Designing a Minibinder for ThsB

The target is the bacterial Thoeris protein ThsB, a TIR-like domain-containing protein.

Target sequence: MRKVFVSYYHGDQQEVNKFVNDFSDVCIFKTVGVKEGDFTFDSNNPQYIMRKIREDKLEDSTVTIVLVGSCTHSRRYVDWEVKASLQCGQSLPNGLIAINLPYMGSKGLLPPRVEENISKNSNKQDTGYARYYTYPSSNEQLEAWIEDAYNARTQRAHLIKNTNVMMKYNSRCKTHNKTH

Starting binder: QSPVERELDRLEADANRVIAEMRRKDAQRGVAAAQAQRDAESLKRQLQSLDRQFDRAKAERRRLRRAAQ

Predicted starting complex, target first:
Amino acid sequence: MRKVFVSYYHGDQQEVNKFVNDFSDVCIFKTVGVKEGDFTFDSNNPQYIMRKIREDKLEDSTVTIVLVGSCTHSRRYVDWEVKASLQCGQSLPNGLIAINLPYMGSKGLLPPRVEENISKNSNKQDTGYARYYTYPSSNEQLEAWIEDAYNARTQRAHLIKNTNVMMKYNSRCKTHNKTH
Amino acid sequence: QSPVERELDRLEADANRVIAEMRRKDAQRGVAAAQAQRDAESLKRQLQSLDRQFDRAKAERRRLRRAAQ
């Protein structure tokens, strides 16, 4: 079974717990991410933060799933976890998937670092490093998505874009038009 | 720095070099497409090898850390 790190907004905790329970037979989930107090920009440089996120949070995971809720795009710790996922650091980069939580329907607002890795050609075929899906309809579907993301690490790593400035602060949640 | 930590640093540098070369080959489209395809497949195999080497080095580091407890 693949080891999968789950990046999410804490306000979605109940939906994330349901996701992990629903798909517990597909992979080994790692859900402990960056928490308030782990780091500060004033005390820690970005290279140190990225190394520690790989060592202490991503660990031996090979795929990162971002579970997209209404304000996930505004969260700096999601940005940091994705940034660490997309660089070499004691391993190849992780595969990257974004999945809408059920209440989001078919589309949401992606974290900027996830969005820079989503692209499609004129035939609607994916051309970027990451993939963006609605909520899985079966274990087999999620397993196939995870396997594709795992293979991306060796097959299409050159497509990775990791160029957005690391978010120093949470941004305004565009869905609720406020900063949480 | 331990020998295994130096190995992990070397593997990281090698992985970054291979990914950079993949970008360069991907940008070289045109009349040499068949050669570019063969080169790209070779580089993908190199990344798969580096992935396995990372796994072995990290397993060794875990063993050494446990032995030092």

All structures and binding effects here are model predictions, and experiments might show something different.

1. Problem: Evaluate how M22E + R23Y + R61F affects the starting binder, our first template. Solution: It is predicted to underperform, and no reliable complex emerges. In the template, Met22 and Arg23 rest against target His158, Arg23 hydrogen-bonds to the backbone of His158 and Ile160, and Arg61 hydrogen-bonds to target Gln90. Aromatic rings probably cannot reproduce the arginines' bonding, though no single change can be blamed.

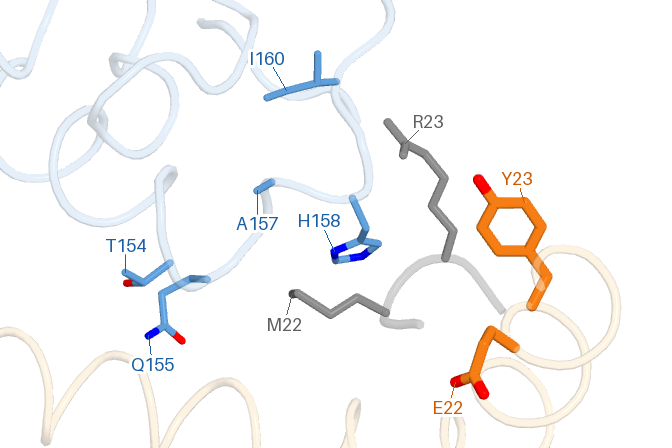
R23Y and M22E overlaid on the template's pose near target His158 and Ile160, with old side chains gray, new ones orange and target residues blue. Each close-up shows one of several predicted models, with close polar atoms joined by dashes; the discussion ignores those that don't recur across predictions.

2. Problem: Sort D51T + R61H into one of three bins: stronger binder, weaker binder or no change. Solution: Weaker, by prediction, with an uncertain placement. Asp51, on helix 2, normally lies against target Leu92 and forms a salt bridge with target Arg153. Threonine has no charge to offer, and histidine may be too short to reach Gln90.

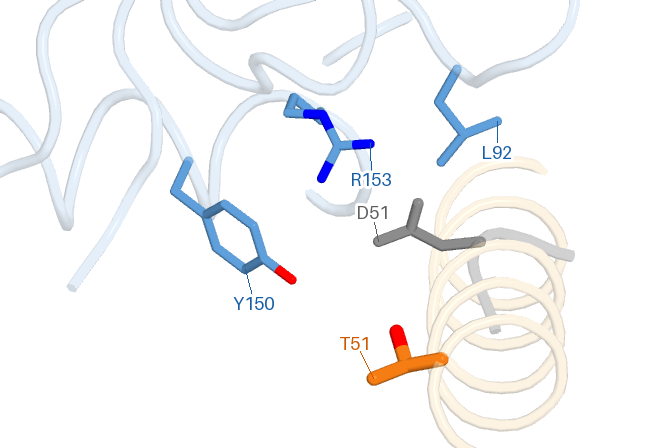
D51T overlaid on the template's pose, with target Leu92, Tyr150 and Arg153.

3. Problem: Briefly, what does K58R + R62W + A68Q do to binding? Solution: It greatly improves predicted binding, and this mutant becomes the template. Like the lysine before it, Arg58 lies along target Gln90 and hydrogen-bonds to its backbone. Positions 62 and 68 make no lasting target contact before or after, while binder Phe54 gains contact with target Leu92. Helix 2 may sit more snugly, but the contacts hardly explain so large a gain.

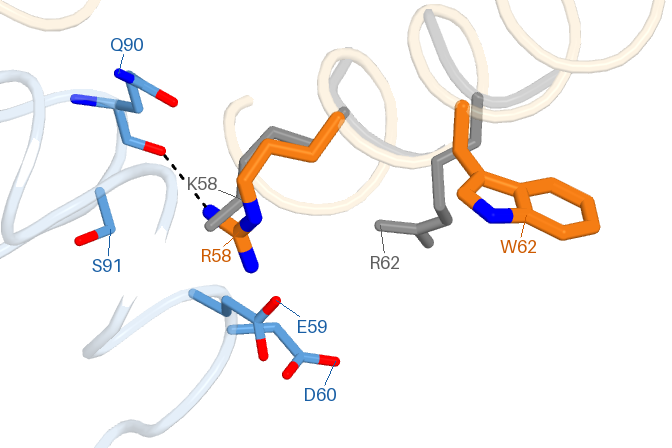
K58R and R62W, with target Glu59, Asp60, Gln90 and Ser91.

4. Problem: The N16K + R23D mutant and the template bind about equally. True or false? Solution: False; the mutant is predicted to bind far worse and cannot be placed reliably. Both positions are on helix 1, where Asn16 meets target Cys88. A short, negative aspartate seems a poor substitute for Arg23 as a partner for the target's backbone, although Lys16 may also contribute.

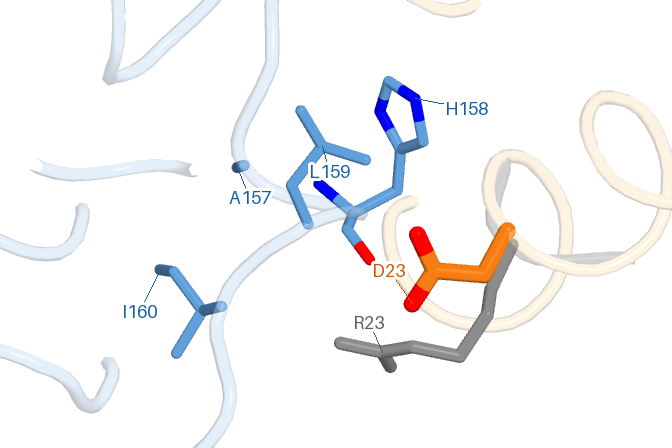
R23D overlaid on the template's pose, with target Ala157, His158, Leu159 and Ile160.

5. Problem: Where does E12K + A15E stand relative to the template? Solution: Far behind in predicted binding, with no dependable structure. The template's Glu12 sits against target Cys88 and Gly89, and Ala15 grazes target Cys88 and Leu92. Reversing one charge and pushing another toward a greasy leucine could each disturb this close fit.

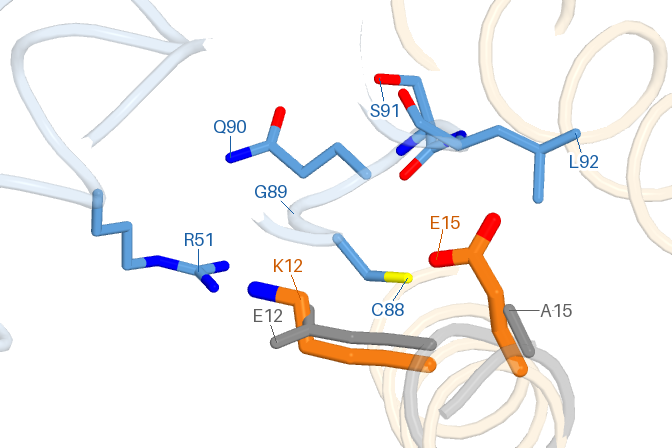
E12K and A15E overlaid on the template's pose, with target Arg51 and the stretch from Cys88 to Leu92.

6. Problem: Evaluate the effect of D14E + L43F. Solution: The mutant is predicted to outperform the template, and it takes over that role. Position 14 stays clear of the target. Phe43 brushes target Thr154, which leucine did not steadily reach, and binder Arg61 gains a salt bridge with target Glu55. Better packing of the binder itself may help, since glutamate favors helices more than aspartate does and phenylalanine fills more space.

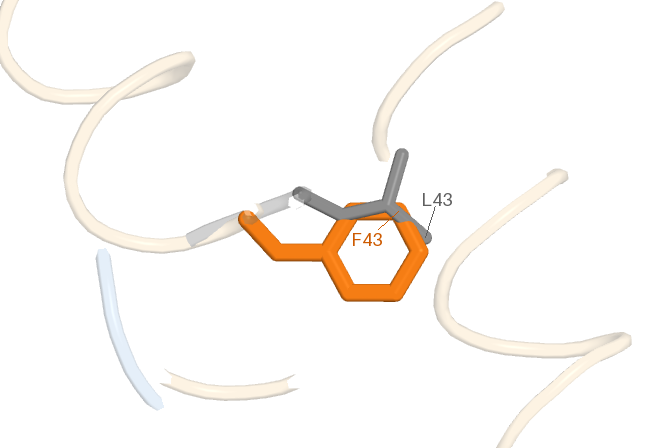
L43F, with no target residue close enough to be drawn.

7. Problem: Is N16F + R65A a stronger binder, a weaker binder or neither? Solution: Neither, according to the model, so the template stays. Phe16 only skims target Cys88, where asparagine made fuller contact, and Ala65 gives up arginine's salt bridge with target Glu55. That bridge appears dispensable, perhaps because Arg61 also pairs with Glu55.

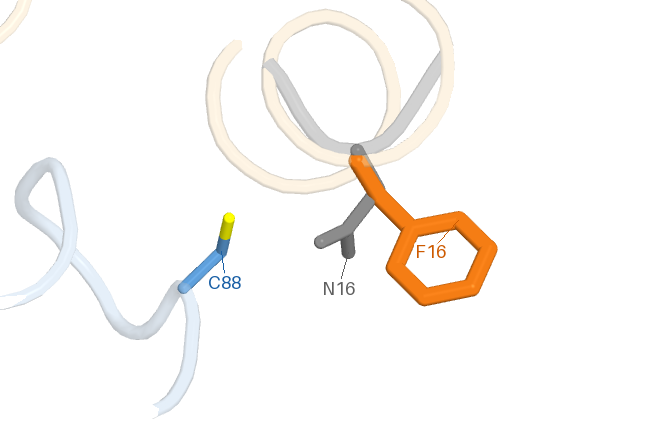
N16F beside target Cys88.

8. Problem: In brief, how does L8H + F43L affect binding? Solution: It severely impairs predicted binding. His8 presses against target Gln90, which leucine only grazed, and Leu43 loses the light touch on target Thr154. Binder Arg61 loses its hydrogen bond to Gln90, Arg58 trades its packing there for target Asp60, and Glu12 leaves target Gly89. Histidine may crowd the arginines away, although undoing L43F could also cost something.

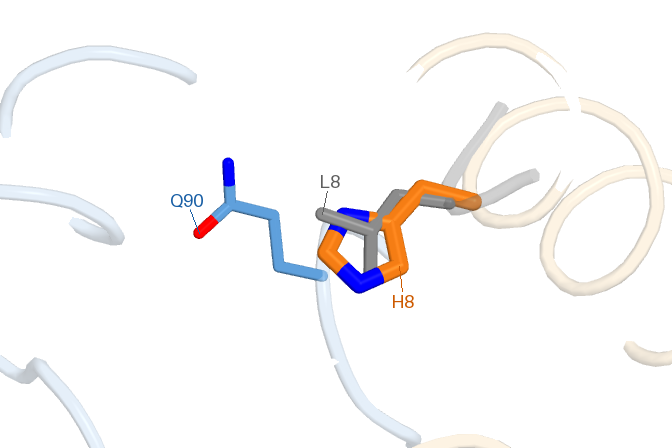
L8H beside target Gln90.

9. Problem: D51I + F54M + R65Q binds about as well as the template. True or false? Solution: False; predicted binding is much worse, and the arrangement is uncertain. The changes remove Asp51's charge pairing with target Arg153, Phe54's ring against target Gln90, Ser91 and Leu92, and Arg65's bridge to Glu55. Since mutant 7 tolerates losing Arg65, the first two are likelier causes.

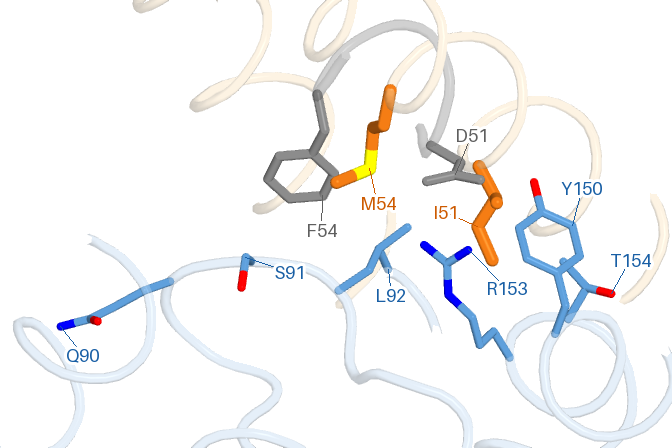
D51I and F54M, with target Gln90, Ser91, Leu92, Tyr150, Arg153 and Thr154.

10. Problem: Would you place D26N + Q48E ahead of, behind or level with the template? Solution: Level in predicted binding, and the template is kept. Asn26 meets target His158 as aspartate did, and Glu48 meets target Thr154 as glutamine did. Both swaps preserve shape, which suggests that fit matters more than charge here.

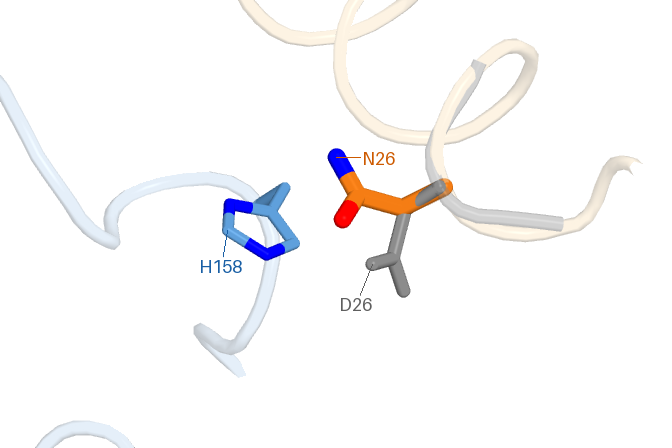
D26N beside target His158.

11. Problem: Evaluate D51E + R61Q against the template. Solution: It is expected to underperform by a wide margin, with no trustworthy docking. Glu51 keeps the negative charge, but its extra carbon may fit poorly between target Leu92 and Arg153. Gln61 cannot form arginine's salt bridge with target Glu55 and may miss Gln90 too. Either could explain the drop.

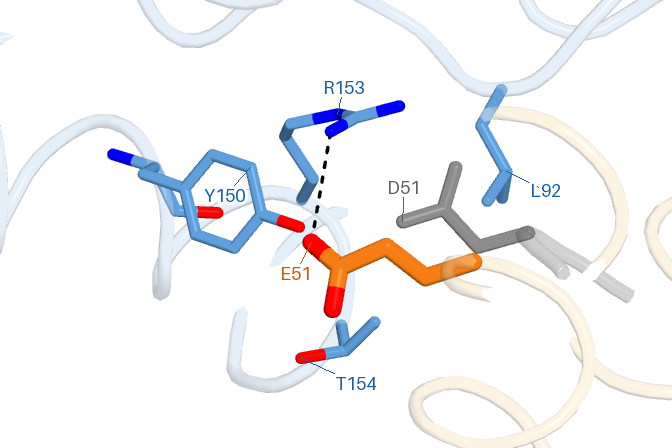
D51E, with target Leu92, Tyr150, Arg153 and Thr154.

12. Problem: Which bin suits E12V + R58S: stronger, weaker or unchanged? Solution: Much weaker, as modelled, and the binder finds no convincing position. Glu12 and Arg58 address the same target loop from different helices, at Cys88 and Gly89 and at Gln90 respectively. Valine and serine probably lack the reach to replace them.

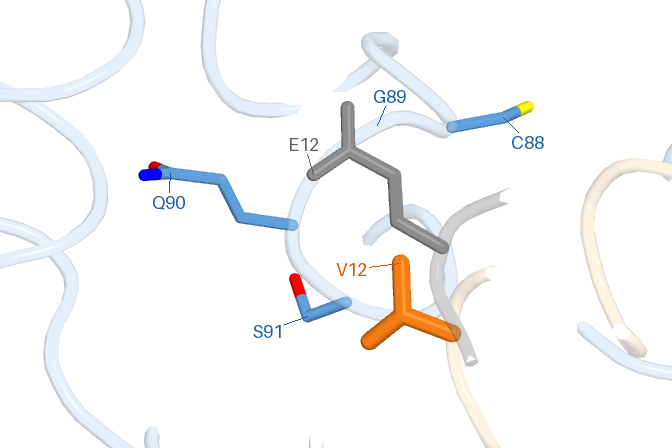
E12V, with target Cys88, Gly89, Gln90 and Ser91.

13. Problem: Briefly, what follows for binding from N16V + M22N + D26K? Solution: A steep predicted decline, without a reliable complex. The changes replace Asn16 beside target Cys88, and Met22 and Asp26 beside target His158. Positions 16 and 26 have each tolerated another residue, so losing methionine's nonpolar surface is a plausible cause, but helix-disfavoring valine and long, positive lysine remain suspects.

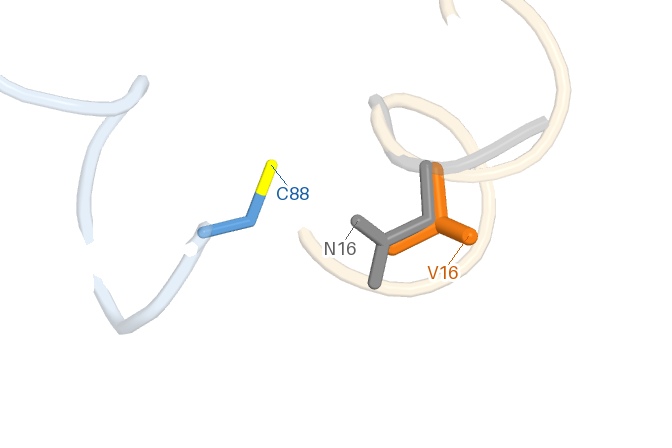
N16V overlaid on the template's pose beside target Cys88.

14. Problem: E12D + K44Q + L47E and the template bind about equally. True or false? Solution: False; the mutant is computed to bind far worse, and its placement is unresolved. It shortens Glu12 beside target Cys88 and Gly89, replaces Lys44 beside target Gln155, and puts a charge where Leu47 nestles against target Leu92 and Thr154. Burying glutamate there would likely be costly, though its effect is not isolated.

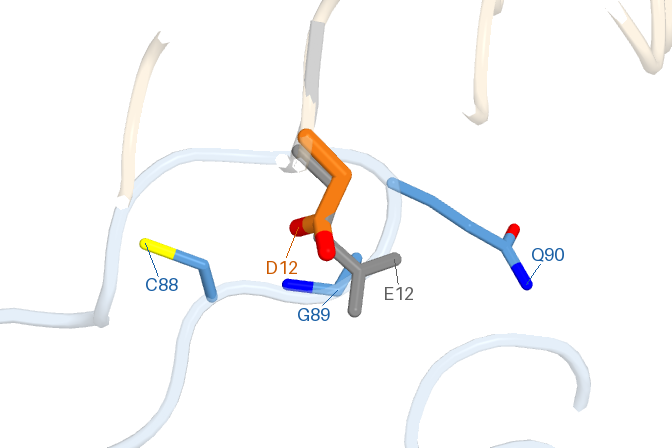
E12D overlaid on the template's pose, with target Cys88, Gly89 and Gln90.

15. Problem: Where does E12S + F54A stand relative to the template? Solution: Far behind, the model predicts. Both smaller side chains only skim the target's Cys88 to Ser91 stretch, and position 54 loses target Leu92. Binder Arg58 stops packing against Gln90, and binder Glu5 nears the like-charged target Glu55. New contacts from binder Leu8 to Gln90 and Ile19 to His158 apparently cannot compensate.

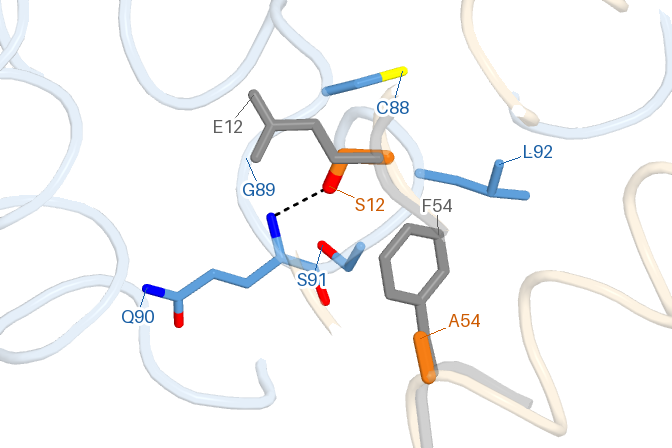
E12S and F54A, with the target loop from Cys88 to Leu92.

The best design is mutant 6, which carries D14E + L43F + K58R + R62W + A68Q. It is predicted to bind far better than the starting binder, and its interface is modelled with confidence.

Final binder: QSPVERELDRLEAEANRVIAEMRRKDAQRGVAAAQAQRDAESFKRQLQSLDRQFDRARAERWRLRRAQQ

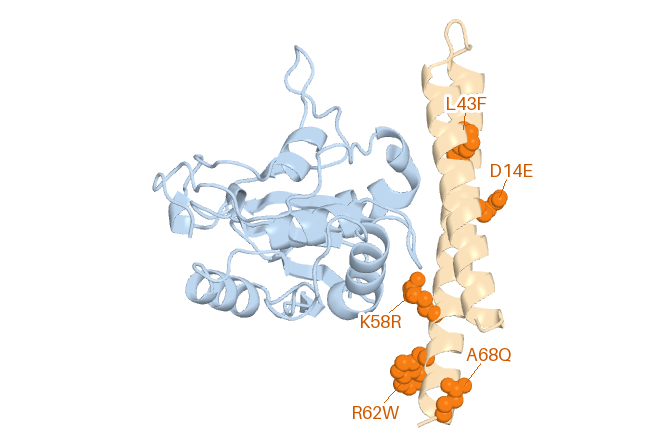
The final complex, with the target pale blue, the binder pale orange and side chains that differ from the start as orange spheres.

The predictions favor a binder that holds two target regions, although every mutant combines changes and individual roles remain inferences. Around the Cys88 to Pro93 loop, they favor glutamate at binder position 12, a small residue at 15, and nonpolar Ile19, Leu47 and Phe54. Long, positive Arg58 and Arg61 supply hydrogen bonds to target Gln90, with Arg61 also pairing with target Glu55. Along the Arg153 to Ile160 stretch, they favor a short acid, Asp51, opposite Arg153, nonpolar Met22 against His158, and Arg23 for the backbone of His158 and Ile160, with Phe43 and Lys44 nearby.

Binder positions 16, 26, 48 and 65 accept at least some substitutions. The models argue against shrinking side chains that face the loop, adding charge beside target Leu92, crowding target Gln90, and replacing the binder's Arg23, Asp51 or Arg61.